# A helical minibinder against a putative plasmid conjugal transfer protein

The target is a putative plasmid conjugal transfer protein from Desulfovibrionaceae, or possibly one domain of it.

Target sequence: MPSKKMHVSTYLTAEEYAEVKANADRAYLSLSRFLRLTSMGQPVKSLEYEKERMELRALKGTIGQIGGLLKQAIVQDAAPREQINHLLRKLDSCRLDIQTLIRKIGA

Starting binder, 89 residues: DSENYEGLSREELIEALVDPVVEFYETLFELVQAVAEKNLELGAQLAKGLIENIEKVIEETKNPEMKKMLSEVLEEVIDYYEELEEALS

The site is mostly helical. Target L56, I63, I66, L70, L88, L91, I98 and their neighbors form a long hydrophobic face, bordered by charged residues and a loop around target A79. The starting binder lays its helix 2 along this face, with smaller contributions from its other helices and loops.

All structures and binding effects here are model predictions, and experiments might show something different. Each variant is compared with the baseline, the best design so far, and its edits carry forward only if it ranks better.

## Helix 2 on the hydrophobic face

A16N/V21I ranks far worse than the starting design. In the baseline, binder A16 grazes target L88 and binder V21 rests against target L70. The variant cannot be placed reliably on the target, so its contacts are unknown. A polar amide beside leucine or an extra methyl group in a tight space could be responsible, but the pair does not separate them.

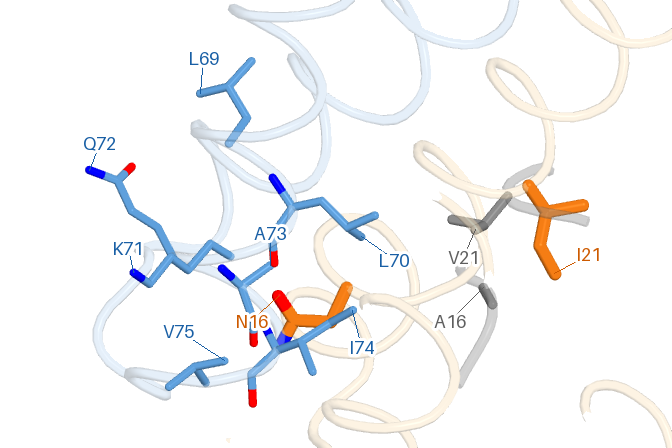
V21I and A16N are overlaid on the baseline pose near target L70 and I74, with old side chains in gray, new ones in orange and target residues in blue. Each close-up shows one of several predicted models, with close polar atoms joined by dashes; a bond that most other predictions lack is treated as absent in the text.

L31T is computed to be strongly unfavorable. Binder L31 sits among target L56, I98, L101 and I102, and with threonine there the model finds no dependable binding arrangement. Threonine is shorter, polar and less suited to a helix, so this single edit suggests that the cluster needs leucine's reach and nonpolar surface.

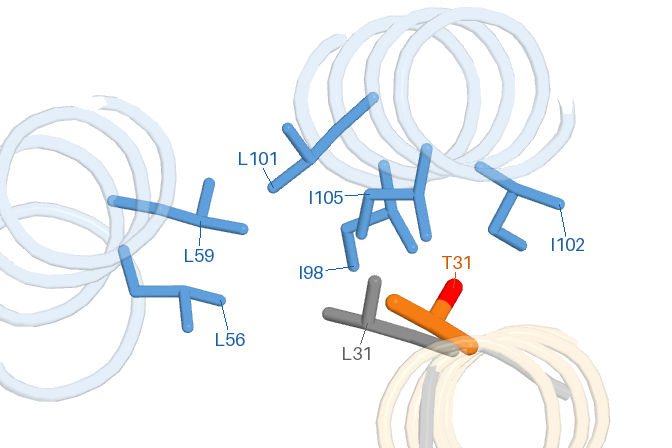
L31T is overlaid on the baseline pose among target L56, I98, L101 and I102.

## Helix 2 and its flanking contacts

D1S/R10Q ranks better and becomes the baseline. Binder position 1 has no lasting target contact in either form. At the start of helix 2, R10 hydrogen-bonds to the backbone of target A79, whereas Q10 lies against target D77. Elsewhere, binder K62 gains a salt bridge to target D77, binder L42 meets target Y28, and binder I14 leaves target I84. The gain may come from this rearrangement and cannot be assigned to either edit.

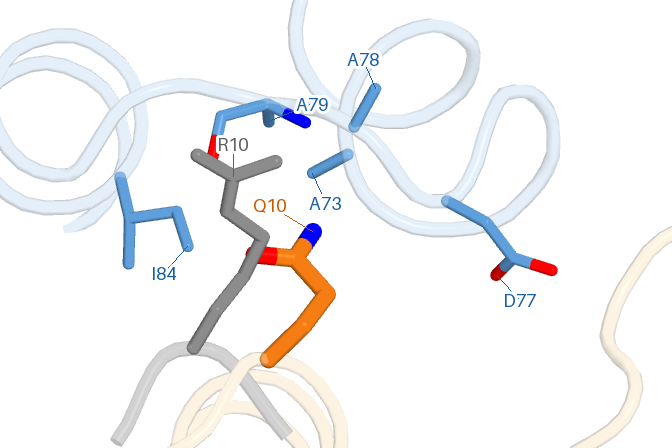
R10Q is shown near target D77 and A79, with the old binder overlaid on the new pose.

E23T/L42V ranks about the same and is not kept. Binder position 23 only brushes target R95 as either glutamate or threonine. In helix 3, the shorter V42 gives up leucine's contact with target Y28, and the salt bridge from binder K62 to target D77 also disappears. Neither contact seems essential in this setting.

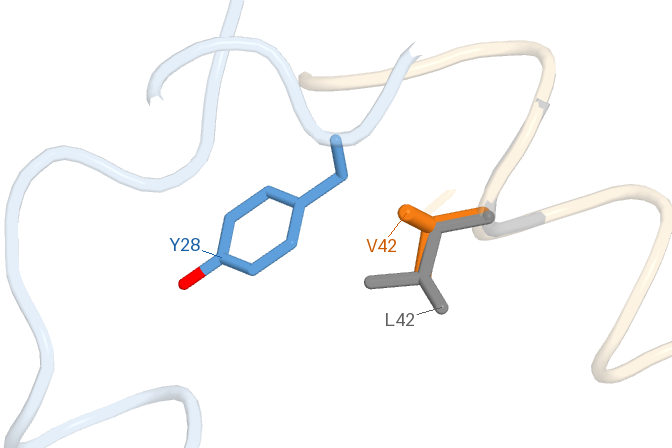
L42V is shown with target Y28, with the old binder overlaid on the new pose.

With E30R/L31I, the design ranks far worse. Binder E30 has only a marginal contact with target I102, while L31 fills the hydrophobic cluster around target I98. No reliable complex emerges. Isoleucine is nonpolar but, like threonine, branches next to the backbone, so shape may matter at position 31. The charge reversal at position 30 could also contribute.

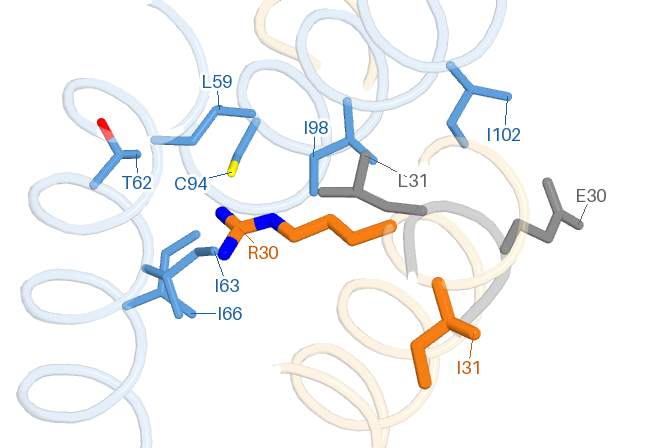
L31I and E30R are overlaid on the baseline pose near target I98 and I102.

E6K/L8E/Q10L is computed to be highly unfavorable. In the baseline, binder E6 skims target R81, the backbone of binder L8 hydrogen-bonds to that arginine, and binder Q10 touches target D77. The variant's placement is uncertain. A backbone bond does not require leucine itself, but these changes in charge and polarity may disturb the loop that presents it.

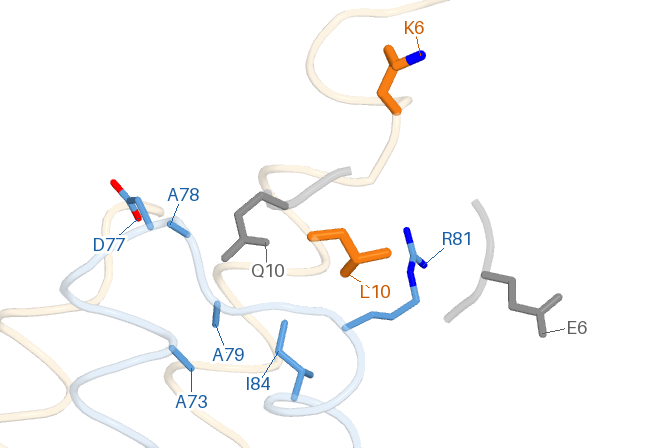
Q10L and E6K are overlaid on the baseline pose beside target D77, A79 and R81.

V21A alone ranks far worse. Alanine still reaches target L70 from helix 2, while binder E60 gains a salt bridge to target K71 and binder L42 loses target Y28. Keeping a contact is not the same as filling the space: removing valine's methyl groups probably loosens the packing, and the new salt bridge does not appear to compensate.

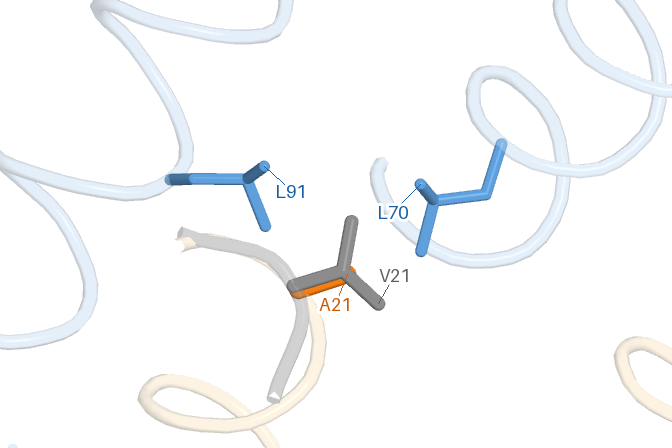
V21A is shown with target L70 and L91.

The computed effect of L13W/P20R is strongly unfavorable. Early in helix 2, binder L13 lies against target I84 and binder P20 against target L88. The variant has no trustworthy pose. Tryptophan may be too bulky, or arginine may bring an unpaired charge onto a hydrophobic surface.

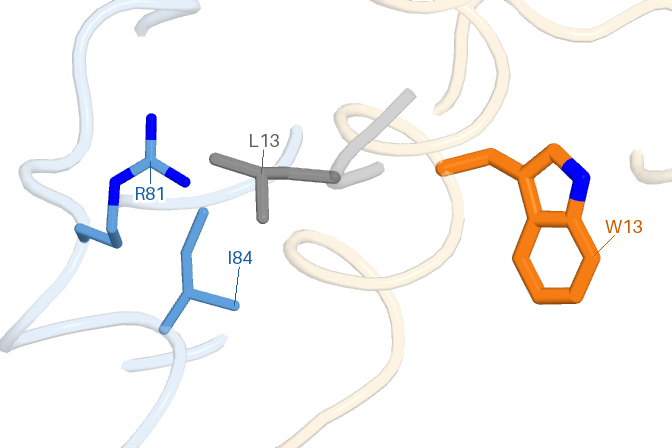
L13W is overlaid on the baseline pose next to target R81 and I84.

L31R/V35T/E41S ranks far worse. Binder L31 and V35 both contact target L56 in the baseline, and E41 in helix 3 has no stable partner on the target. The model cannot settle on a complex. Burying arginine in the cluster around target I98 is a likely cause, consistent with the other replacements of L31, although V35T adds polarity nearby too.

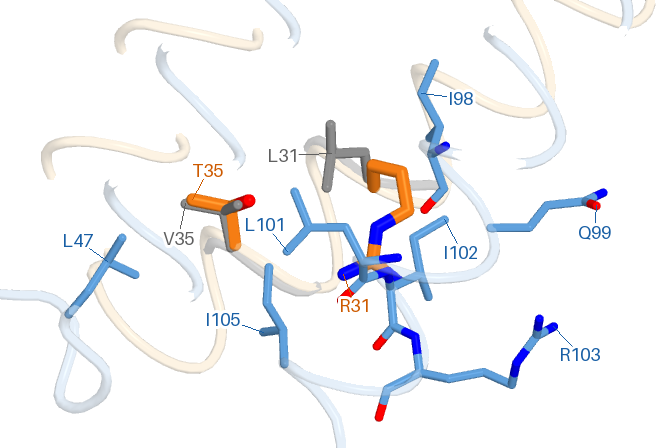
L31R and V35T are overlaid on the baseline pose near target I98, L101, I102 and I105.

E6R/L28W/K62Y is computed to be roughly neutral, so the baseline stands. Binder position 6 loses its faint contact with target R81. In the middle of helix 2, W28 keeps target I63 but loses I98, and in a binder loop Y62 trades the salt bridge with target D77 for a light touch on I74. Binder L46 gains target L56 as binder L42 leaves target Y28. Position 28 can apparently accommodate a large ring, at least alongside these edits.

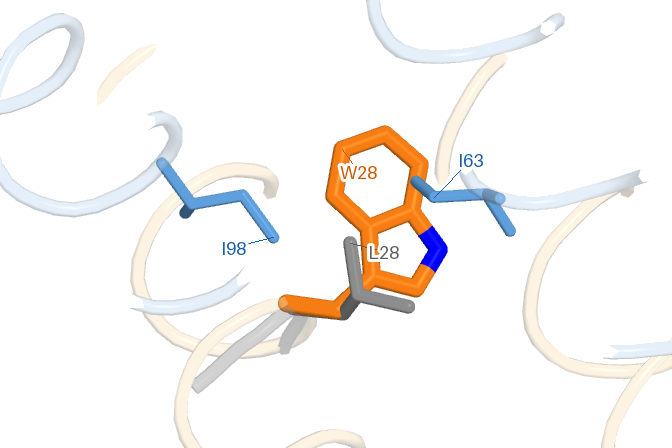
L28W is shown with target I63 and I98, with the old binder overlaid on the new pose.

Y5F/Q10K/L28M ranks far worse. In helix 1, binder Y5 contacts target L88 and makes a backbone hydrogen bond to target R81. Binder Q10 meets target D77, and binder L28 spans target I63 and I98. The variant yields no reliable placement, and the old contacts do not explain why such moderate edits cost so much.

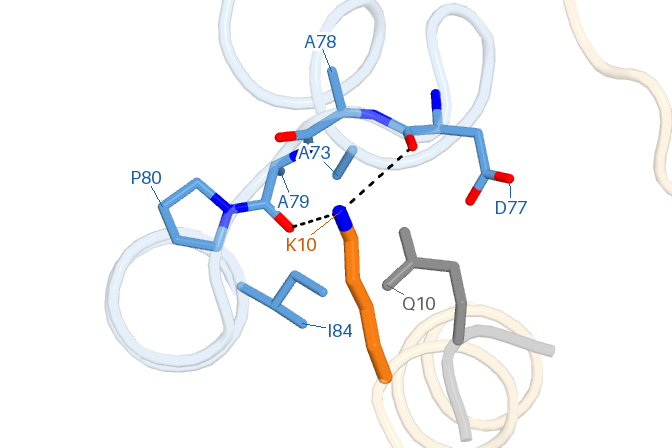
Q10K is shown near target D77, A78 and A79.

## The target loop and the rim around target R53

I14Q is computed to be favorable and joins the baseline. Binder I14, early in helix 2, rests on target A73 and I74, whereas glutamine hydrogen-bonds to the backbone of A73. The edit stands alone, so the gain belongs to it. An amide plausibly suits this edge of the site, where target backbone is within reach.

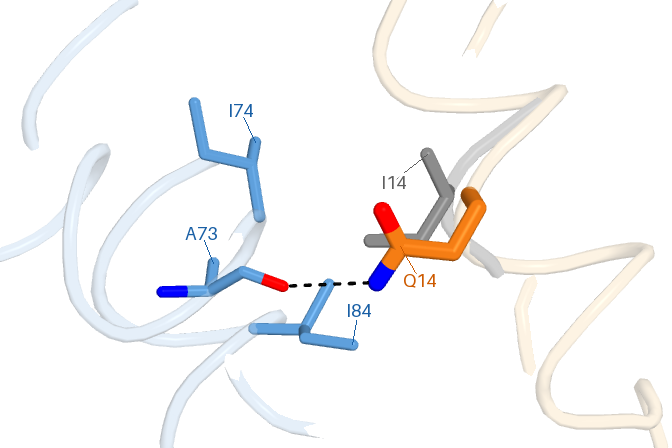
I14Q is shown with target A73, I74 and I84.

Q10R/P20T/L42E ranks better, and all three edits carry forward. The restored binder R10 exchanges a contact with target A78 for a hydrogen bond to the A79 backbone. Binder T20 keeps target L88 and adds L91, and removing proline may also steady helix 2. Binder E42 forms a salt bridge with target R53, which leucine only grazed.

Binder Y5 also gains a hydrogen bond to target D92, binder E23 reaches target R95, and binder V57 reaches target I74. The bond from binder Q14 to target A73 is lost, so it seems dispensable. Each edit has a plausible benefit, but none is isolated.

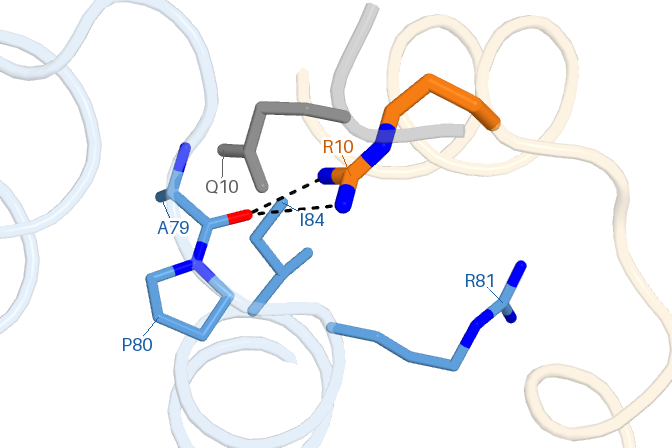
Q10R is shown near target A79, P80 and R81, with the old binder overlaid on the new pose.

E42Y/T61I ranks worse. Binder Y42 lies against target R53 and L56 but cannot form the salt bridge, while loop position 61 touches target I74 either way. Binder R10 and K38 gain hydrogen bonds to the backbones of target D77 and I105, respectively. However, binder F24 loses target I63, and binder V57 and E60 lose target I74. The missing charge pair and the reduced packing are both possible causes.

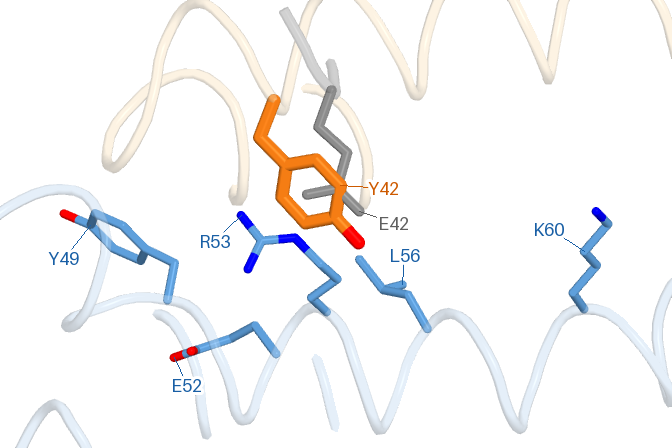
E42Y is shown among target Y49, R53 and L56.

For L17F/E42K, the computed effect is very unfavorable. The binder adopts a different pose: its position 17 moves from target L87 and L88 to E52, E55 and L56, and its K42 has no consistent contact. Lysine would be expected to repel target R53, and phenylalanine may not fit leucine's original space. Either could displace the binder.

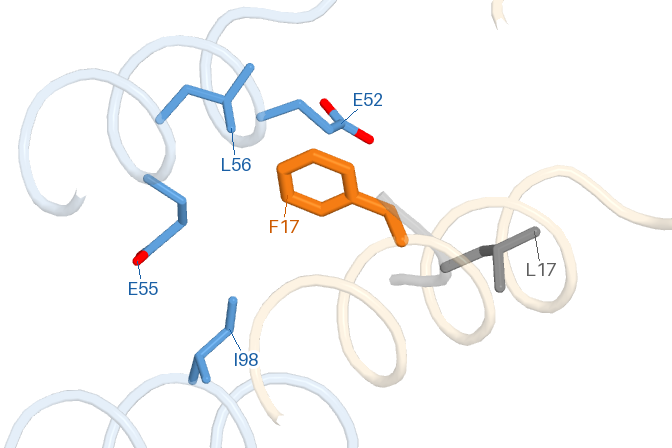
L17F is shown near target E52, E55 and L56, with the old binder overlaid on the new pose.

## The middle of helix 2 and its neighbors

L13F/L28F ranks far worse. Binder L13 contacts target R81 and I84, binder L28 contacts target I63 and I98, and the variant cannot be placed with confidence. Position 28 tolerates tryptophan in an earlier variant, whereas both variants with a ring at position 13 rank poorly. That points tentatively to crowding at position 13.

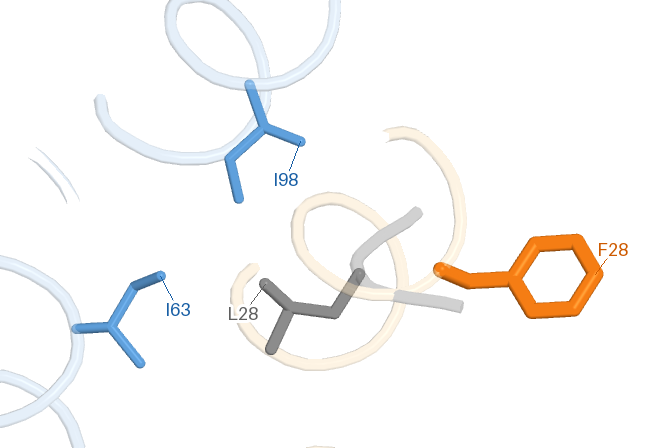
L28F is overlaid on the baseline pose beside target I63 and I98.

Y25K/E65K is computed to be favorable and becomes the baseline. Binder Y25 touches target L70, but K25 has no regular target partner, nor does position 65 in helix 4 before or after. Binder F24 gains target R95 and loses I63, and binder V57 loses target I74. These contacts do not explain the gain. The added positive charge or a change within the binder may play a part.

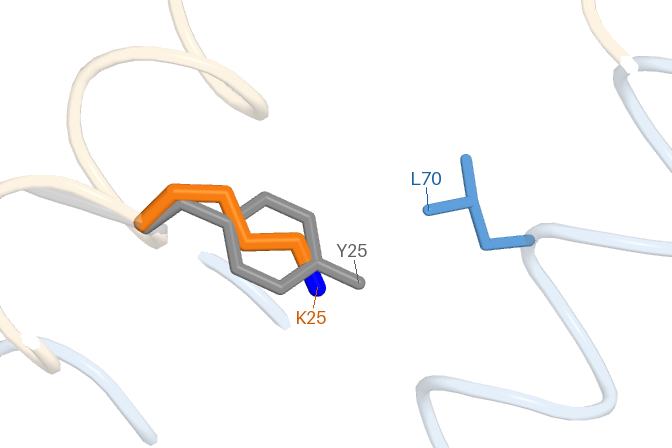
Y25K is shown with target L70.

F24H/E42Y ranks far worse. Binder F24 nestles among target I66, L91, C94, R95 and I98, while binder E42 pairs with target R53 and hydrogen-bonds to target Y49. No dependable pose remains. The earlier variant containing E42Y has a milder penalty, which suggests that the smaller, polar histidine is costly in this pocket, although the backgrounds differ.

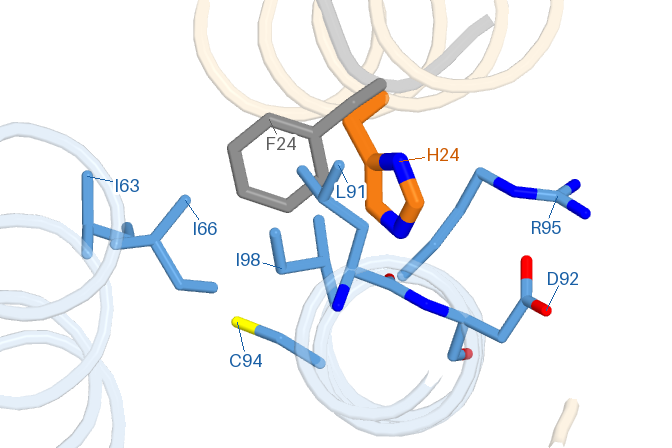
F24H is overlaid on the baseline pose among target I66, L91, C94, R95 and I98.

F24L/V35I is computed to be strongly unfavorable. Of phenylalanine's partners, binder L24 retains only target R95. Binder I35 sits more firmly on target L56 than valine does, binder A16 gains target L88, and binder E60 loses target I74. The emptied pocket is the likeliest explanation, since leucine is hydrophobic but lacks the ring's breadth and reach.

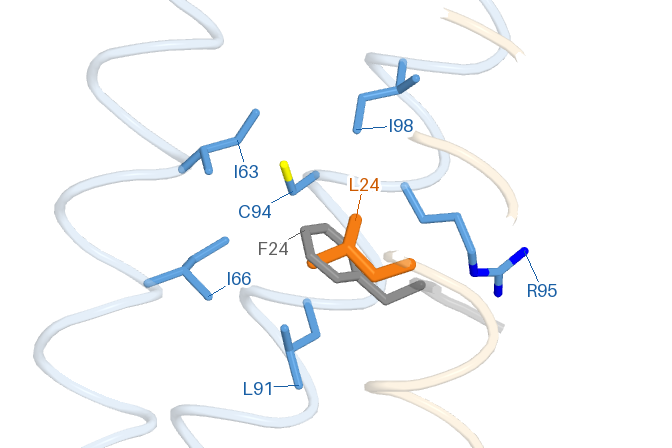
F24L is shown with target I66, L91, C94, R95 and I98.

## The whole interface

The best design is the baseline established by Y25K/E65K. It carries D1S/I14Q/P20T/Y25K/L42E/E65K, with position 10 back at arginine. It ranks far better than the start, and its interface is predicted with confidence.

Final sequence: SSENYEGLSREELQEALVDTVVEFKETLFELVQAVAEKNLEEGAQLAKGLIENIEKVIEETKNPKMKKMLSEVLEEVIDYYEELEEALS

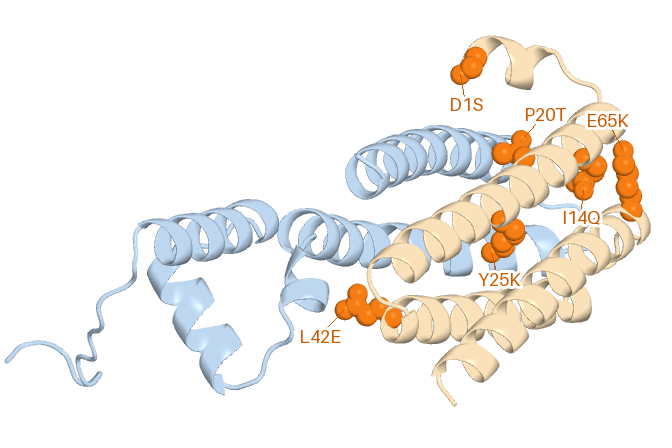
The final complex shows the target in pale blue and the binder in pale orange, with side chains that differ from the start as orange spheres.

The predictions favor a long helix with a closely fitted hydrophobic face. Single edits support binder L31 in the cluster of target I98, L101 and I102, and binder V21 against target L70. Combined edits suggest keeping phenylalanine at binder position 24, between target I66, L91 and I98, and leucines at binder positions 13 and 17, along target I84, L87 and L88. Binder T20, T27 and L28 complete this face, with some room for bulk at position 28.

Around the edge, the predictions favor polar and complementary charged side chains. These include glutamine at binder position 14 and, with less direct evidence, glutamate at position 42 opposite target R53. In the final model, binder E23, E60 and K62 pair with target R95, K71 and D77, and binder Y5, L8 and R10 hydrogen-bond to target D92, R81 and A79, respectively. Several of these edge contacts come and go, so they seem more negotiable than the core.

The edits to avoid are those that shrink the core side chains or make them polar. Aromatic rings at binder positions 13 and 17, and a positive charge facing target R53, also appear only in designs with much worse predicted binding.